Designing an antibody Fv against a Hymenobacter DUF6970 protein

The target is a DUF6970 domain-containing protein from Hymenobacter: MKRTLTLIMLGTLGLNACKKDEVTEDIPGCITQEVEAFTVNSTCKTTGLTTGASVKQYRFQNDLVYVFDEGSCQAGFSLVYNQKCEGIGSLGGFAGSTKINGESFSKAEFMRTIWQN

The starting Fv, with its heavy chain (HC) and light chain (LC) each numbered sequentially: VH: DVQLQESGPSLVKPSQTLSLTCSVTGDSITTKLWSWIRKFPGNRLEYMGFVYGNGNPVYNPSLKSRISITRDTSKNQYYLDLNSVTTEDTATYYCANFRLVYWGQGTLVTVSA VL: DIVLTQSPATLSVTPGNSVSLSCRASQSIYRNLHWYQQKSHESPRLLIKYASTLESGIPSRFSGSGSGTDFTLSINSVETEDFGMYFCQQSSDPLFTFGGGTKLEIK

Predicted structure:
């Protein structure tokens, strides 16, 4: 795992050079504020077999969305926000939700990691 | 500073629709998620459902055929409609943010003939 | 369906003494457990989030512990304003559930 994706300028995972520069420049300030609040309350850290809490950017339905994942320690759900910082759905949880706006999130293209614990 | 306030009738007849309004100040209803909760006589709490910032609702399955949660972004309000009520729907109804940190004061709704 | 079972249903205590309240989950909810206080004629007040994190403005005599299925709310040196109902709530799923409550009353 590379916490260097918290640099948002250059990460080594999930981004190619052109996409990283473009995506880094498009993060809304209100998302940055949500990330700051999320990190204060996040306790799940990446270790051997656990994947820690994270915030990841995806392209979905021709838009950029942000998935706030509490990590595998909590086996919880992830809230999904759009570029306007509107909550648009959730993924996972006990029900195993897989759809946002009626479409499977498996169709989303991973863009970059905004923050990783 | 986020504040929530429930409003609506305190008495509803059986078989009618219970309709409540939550007025939100201090934050936009489009950037957060918003909940309805009720407390029955005897102190049992039930999470009824919530609405996402884009207006999509999620309902407790026990209420799914009877509940509707909607919003009016121009008024910064969201709403509860509970259809076909019975006396078992008598409760204090609360609106709250999604994480249940900010709660309205609660409004008692009695369902009685 | 995640069921939270609180015990005891009623707990009588003399002010100044310490108490512990139990909440058990029907399946592991990890640390996704939150505690609320509700006094007569008031709305619920968040005390503890994520099993053990004290909410801002809550007195330090309140503390929480546990993970998985067994959780405890502790009140050190109970004060007269602490009497009322206490509820646990899980957030492992977006459709939250509550425990049945524990009434804390004067002995």

Every structure and binding outcome here is a computed prediction, and none comes from an assay.

Q: LC P94, in CDR-L3, rests against target F77. Up, down or flat: where does predicted binding go with LC P94I?

A: Up, by a wide margin. The isoleucine touches the same F77, so the gain is not a matter of reaching a new partner there, but HC R99 now leans on that ring too. A branched hydrophobic side chain, free of proline's backbone constraint, probably helps both chains close around F77. The swap joins the baseline, the design on which the next trial builds.

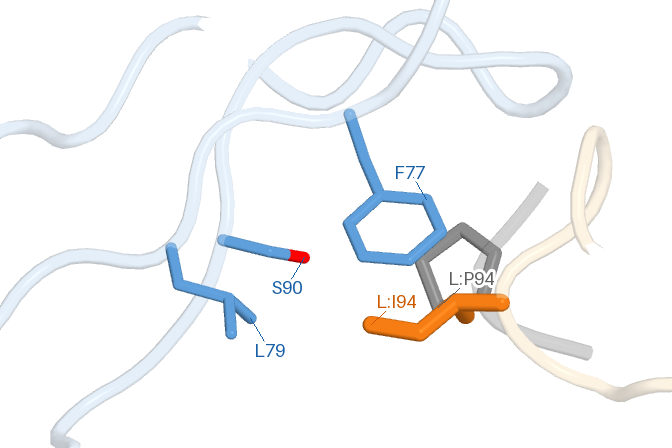
LC P94I, with the old side chain in gray, the new one in orange, and target F77, L79 and S90 in blue. These views use one predicted model apiece and draw its polar contacts as dashes; a bond that most other predictions lack is treated as absent in the text.

Q: Next door, LC D93 lies against target F94 in the baseline. Would LC D93N be expected to bind better or worse?

A: Much worse, the prediction says. The asparagine only grazes target F77 and F94. Since the two side chains are nearly the same size, aspartate's charge or hydrogen-bonding pattern may be what holds this loop in place. D93 stays.

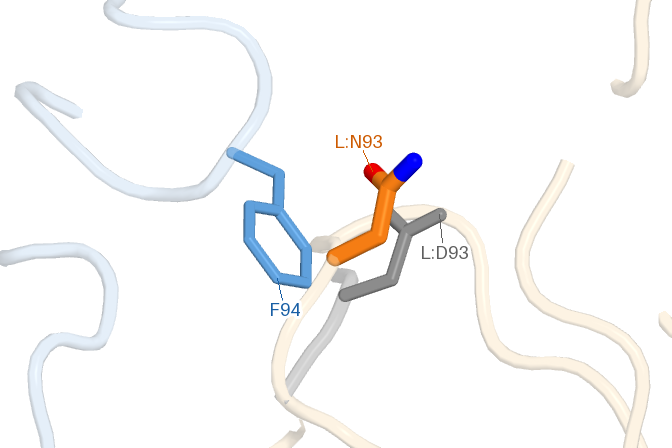
LC D93N beside target F94.

Q: LC Y30, in CDR-L1, sits on the target loop residues Q74 and A75. Can I make LC Y30W without worrying about predicted binding?

A: No, it drops sharply in the model. Tryptophan keeps the contact with A75 but not the one with Q74. Its larger double ring, which lacks tyrosine's hydroxyl, may be a poorer fit for this loop. The swap is dropped.

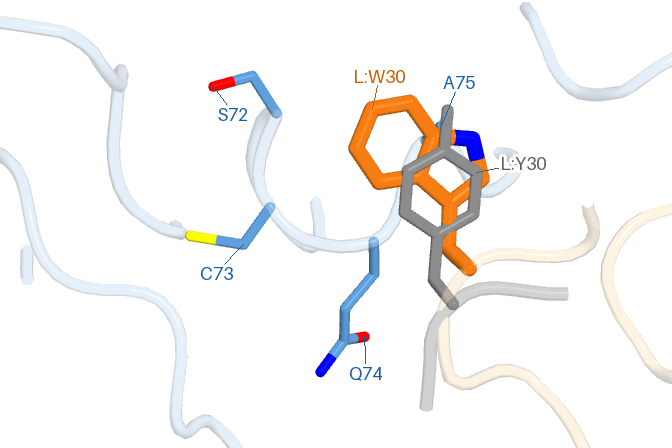
LC Y30W with target S72, C73, Q74 and A75.

Q: LC D93L puts a hydrophobic side chain where the aspartate meets target F94. Is modelled binding lower or higher afterward?

A: Far lower, and the variant has no reliable pose from which to read contacts. Leucine looks like a natural partner for phenylalanine, yet like asparagine it removes the carboxylate, which suggests that this group matters. The baseline is unchanged.

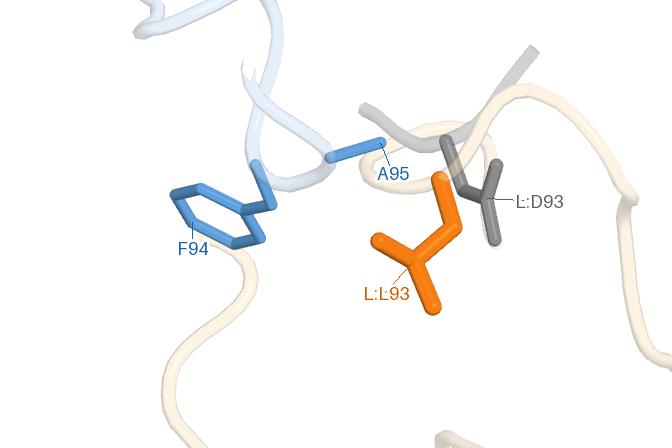
LC D93L near target F94 and A95.

Q: HC F98, in CDR-H3, presses on F77 and L79 in a target strand. Does HC F98W reduce predicted affinity?

A: Yes, it seems to fall steeply. The model cannot place this variant with confidence, so any explanation is tentative, but the hydrophobic patch may fit a plain phenyl ring too closely to accept a bulkier indole. F98 stays.

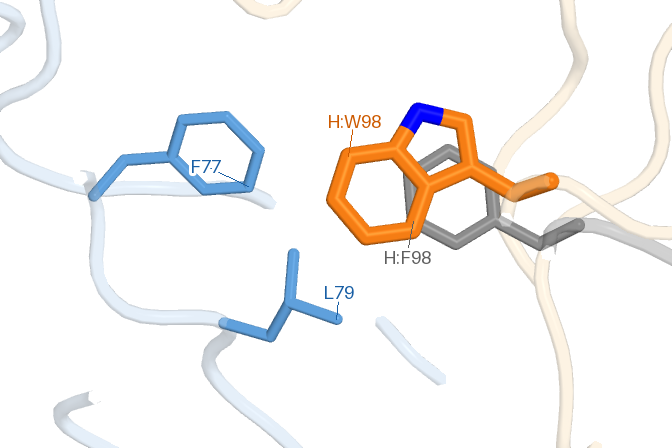
HC F98W with target F77 and L79.

Q: HC G53, in CDR-H2, makes a backbone-to-backbone hydrogen bond with target G87. Does HC G53Y send computed binding up, send it down or leave it flat?

A: Down, a long way, with no dependable structure for the complex. Glycine lets two backbones approach closely and allows angles that other residues resist, and tyrosine could interfere with either. The glycine is kept.

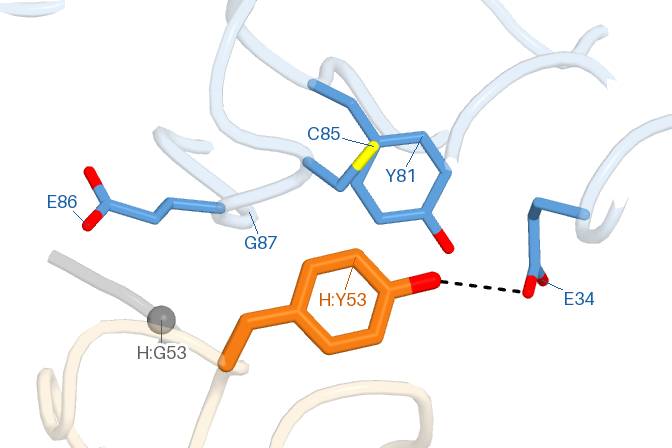
HC G53Y with target E34, Y81, C85, E86 and G87.

Q: HC R99, in CDR-H3, forms a salt bridge with target E70 and leans on target F77. Is HC R99L predicted to bind better or worse than the baseline?

A: Far worse, and its position on the target is uncertain. Leucine could in principle pack against a ring, but it cannot pair with glutamate, so the missing positive charge is a likely cause. R99 remains.

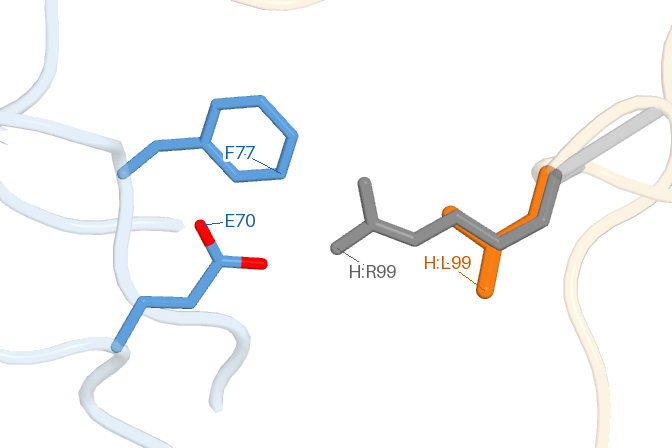
HC R99L laid onto the baseline pose, with target E70 and F77.

Q: LC N32, in CDR-L1, hydrogen-bonds to the backbone of target Q74. Can I order LC N32L and expect to keep binding?

A: No, a large loss is predicted. Leucine packs against Q74 but has no polar group for the hydrogen bond, and LC Y50 also loses its bond to target E70. Nonpolar contact is apparently a poor substitute where the target presents its backbone. The baseline keeps N32.

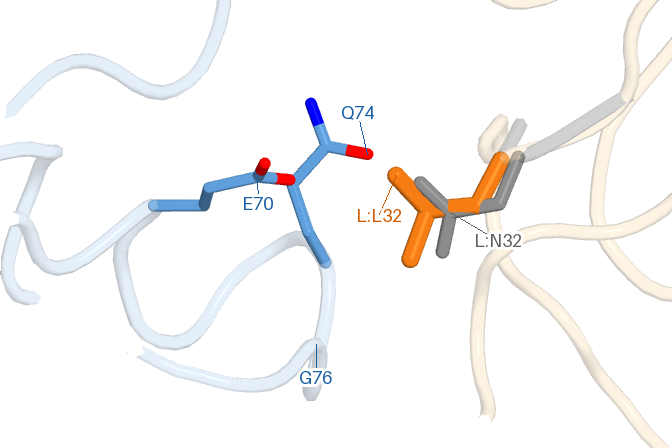
LC N32L with target E70, Q74 and G76.

Q: HC F98Y adds a hydroxyl to the ring that covers target F77 and L79. Is predicted binding lower or higher?

A: Much lower. Tyrosine holds on to F77 but loses L79. Both tyrosine and tryptophan add bulk and a polar group, which points to a snug, nonpolar site best filled by phenylalanine. The swap is set aside.

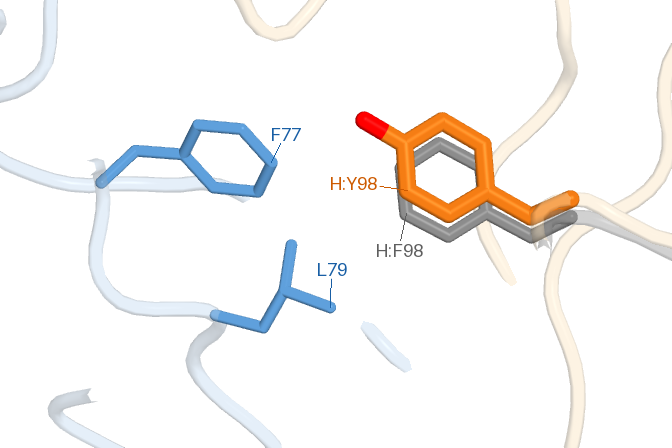
HC F98Y beside target F77 and L79.

Q: LC S92, in CDR-L3, only brushes target F77 and F94. Does LC S92R reduce computed affinity?

A: No, it seems to increase. The arginine packs against target F94, and their backbones form a hydrogen bond. No salt bridge appears, so the benefit probably comes from the long side chain lying along the ring and from a well-placed backbone. LC S92R joins LC P94I in the baseline.

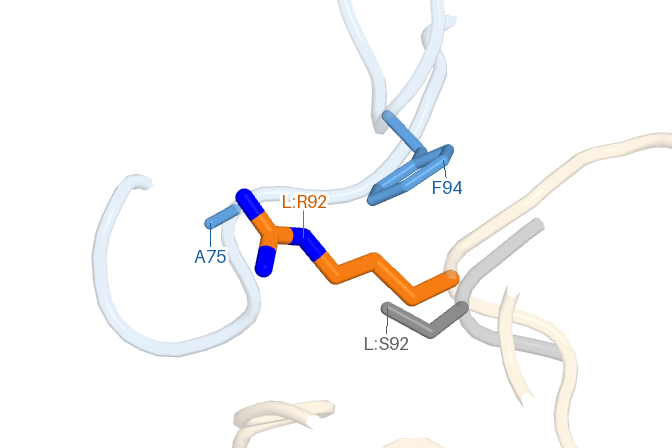
LC S92R with target A75 and F94.

Q: HC Y52, in CDR-H2, lies across target G87, I88 and G89 and hydrogen-bonds to both the backbone and side chain of target S90. Up, down or flat: what is the prediction for HC Y52E?

A: Down, heavily, and no trustworthy pose emerges. Glycines leave a stretch of backbone exposed, a good surface for a flat ring. Glutamate can accept hydrogen bonds, but it probably cannot replace that broad face or the hydroxyl's reach. Y52 stays.

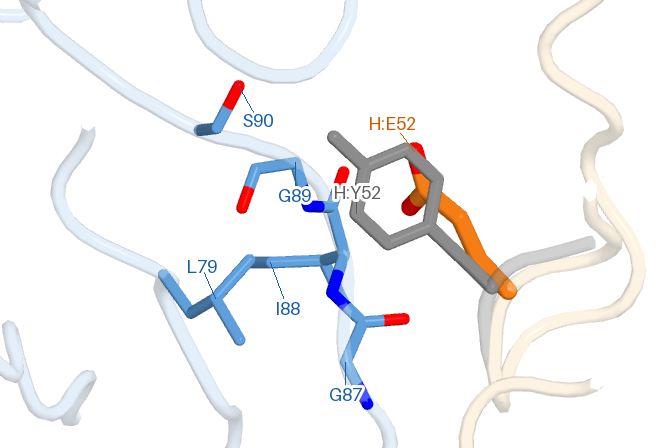
HC Y52E laid onto the baseline pose, with target L79, G87, I88, G89 and S90.

Q: HC T31, in CDR-H1, rests on C85 in a target loop. Would HC T31S bind better or worse in the model?

A: Worse. Serine makes only glancing contact with target Y81 and C85. It keeps threonine's hydroxyl but lacks its methyl group, which likely supplies useful packing. The threonine is retained.

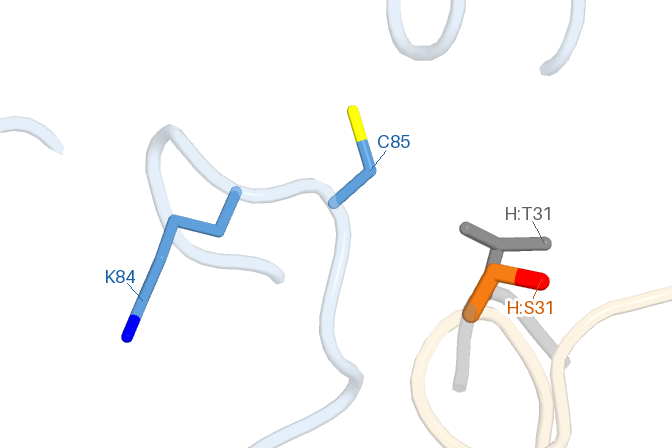
HC T31S near target K84 and C85.

Q: LC R31, in CDR-L1, hardly reaches target Q74. Can I make LC R31I without giving up predicted binding?

A: Yes, it is expected to hold about steady. Isoleucine settles against Q74, but the closer contact brings no clear gain, perhaps because this position lies at the edge of the interface. The baseline keeps R31.

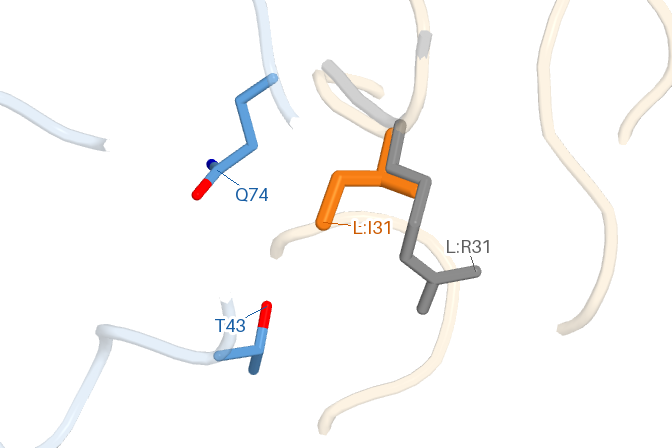
LC R31I with target T43 and Q74.

Q: LC R31F puts an aromatic ring in place of that same arginine, which skims target Q74. Is computed binding lower or higher?

A: Neither; it is essentially the same. The ring packs against target C73 and Q74, and Q74 also gains a hydrogen bond from LC N32 and contact with LC Y50. Meanwhile, Y50 loses its hydrogen bond to target E70. These changes may cancel, or the position may simply matter little. The swap is not carried forward.

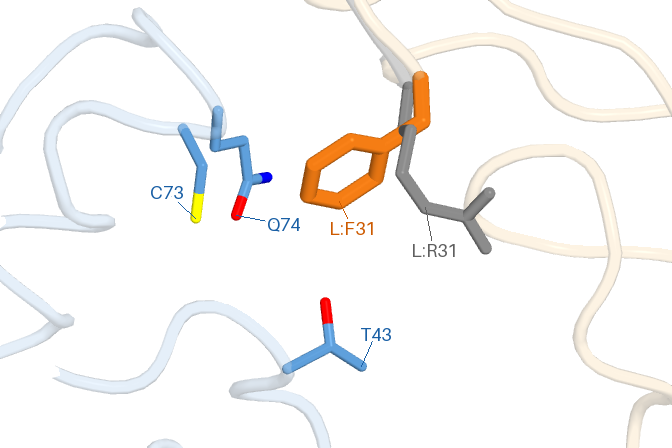
LC R31F with target T43, C73 and Q74.

Q: HC G53D adds a short acidic side chain where the glycine's backbone bonds to that of target G87. Does it reduce modelled affinity?

A: Yes, affinity seems to decrease greatly, and the model finds no convincing placement. Aspartate and tyrosine differ widely in size and charge, so their shared result suggests a need for glycine's smallness or flexibility. G53 stays.

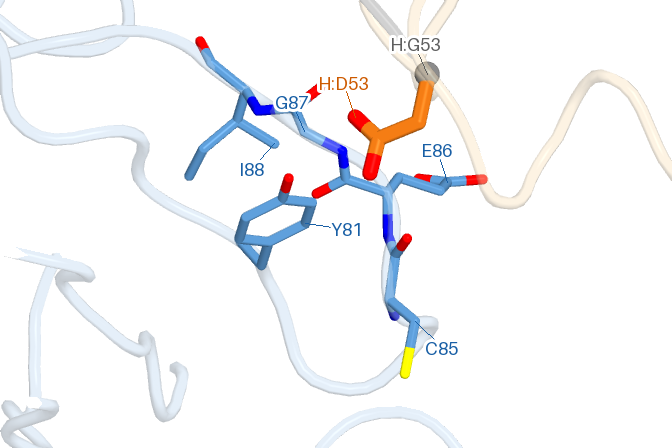
HC G53D laid onto the baseline pose, with target Y81, C85, E86, G87 and I88.

Q: LC Y30 still sits on target Q74 and A75 now that the baseline carries LC S92R. Is predicted binding up, down or flat with LC Y30W in this setting?

A: Down, though less steeply than in the earlier trial. This time tryptophan touches target C73 as well as Q74 and A75, so lost contacts do not explain the result. Tyrosine's shape or hydroxyl may just suit the loop better, and it stays.

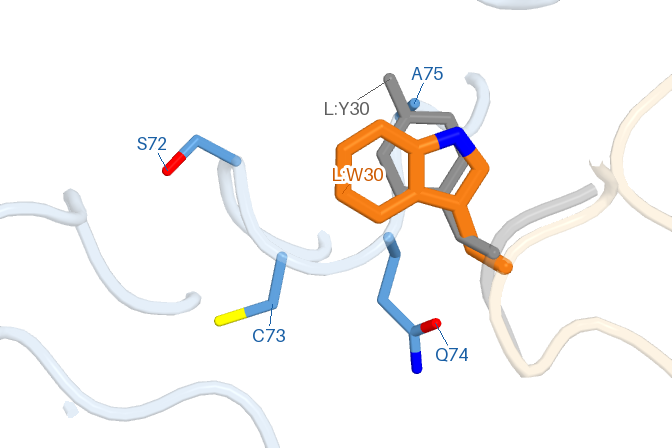
LC Y30W alongside target S72, C73, Q74 and A75.

The best design overall carries LC P94I and LC S92R. Its interface is modelled with confidence, and it is predicted to bind far better than the start: VH: DVQLQESGPSLVKPSQTLSLTCSVTGDSITTKLWSWIRKFPGNRLEYMGFVYGNGNPVYNPSLKSRISITRDTSKNQYYLDLNSVTTEDTATYYCANFRLVYWGQGTLVTVSA VL: DIVLTQSPATLSVTPGNSVSLSCRASQSIYRNLHWYQQKSHESPRLLIKYASTLESGIPSRFSGSGSGTDFTLSINSVETEDFGMYFCQQSRDILFTFGGGTKLEIK

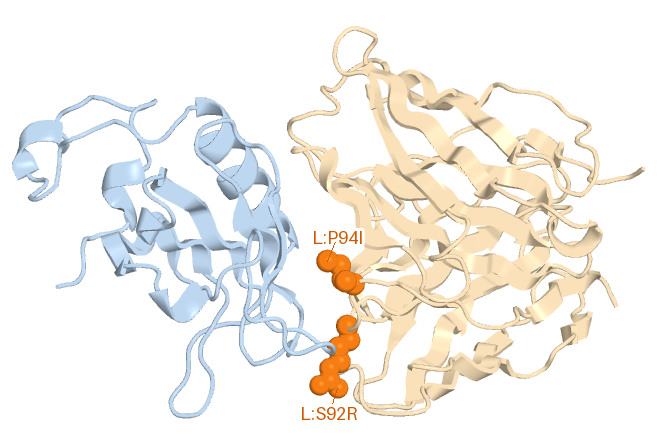
The whole final complex, with the target in pale blue, the binder in pale orange, and the side chains that differ from the start as orange spheres.

So what does this target want from a binder? The predictions favor close packing around its phenylalanines. Target F77 is surrounded by LC I94, LC F96, HC F98 and HC R99, with isoleucine preferred to proline at LC 94 and a plain phenyl ring at HC 98, where it also reaches target L79. At target F94, they favor arginine over serine at LC 92, and aspartate over asparagine or leucine at LC 93.

Around that core, the predictions favor a positive side chain at HC 99 to meet target E70, a polar amide at LC 32 for the backbone of target Q74, and tyrosine at LC 30 against the same loop. Along target C85 to S90, they favor threonine at HC 31, tyrosine's ring and hydroxyl at HC 52, and glycine at HC 53. LC 31 is tolerant, with arginine, isoleucine and phenylalanine faring about equally.

The swaps to avoid, by these predictions, are those that enlarge the rings at HC 98 or LC 30, put a side chain on HC 53, trim HC 31, remove the ring at HC 52, or trade the polar groups at HC 99, LC 32 or LC 93 for leucine. Touching more of the target does not by itself improve predicted binding: each side chain needs the shape and chemistry to suit the patch it meets.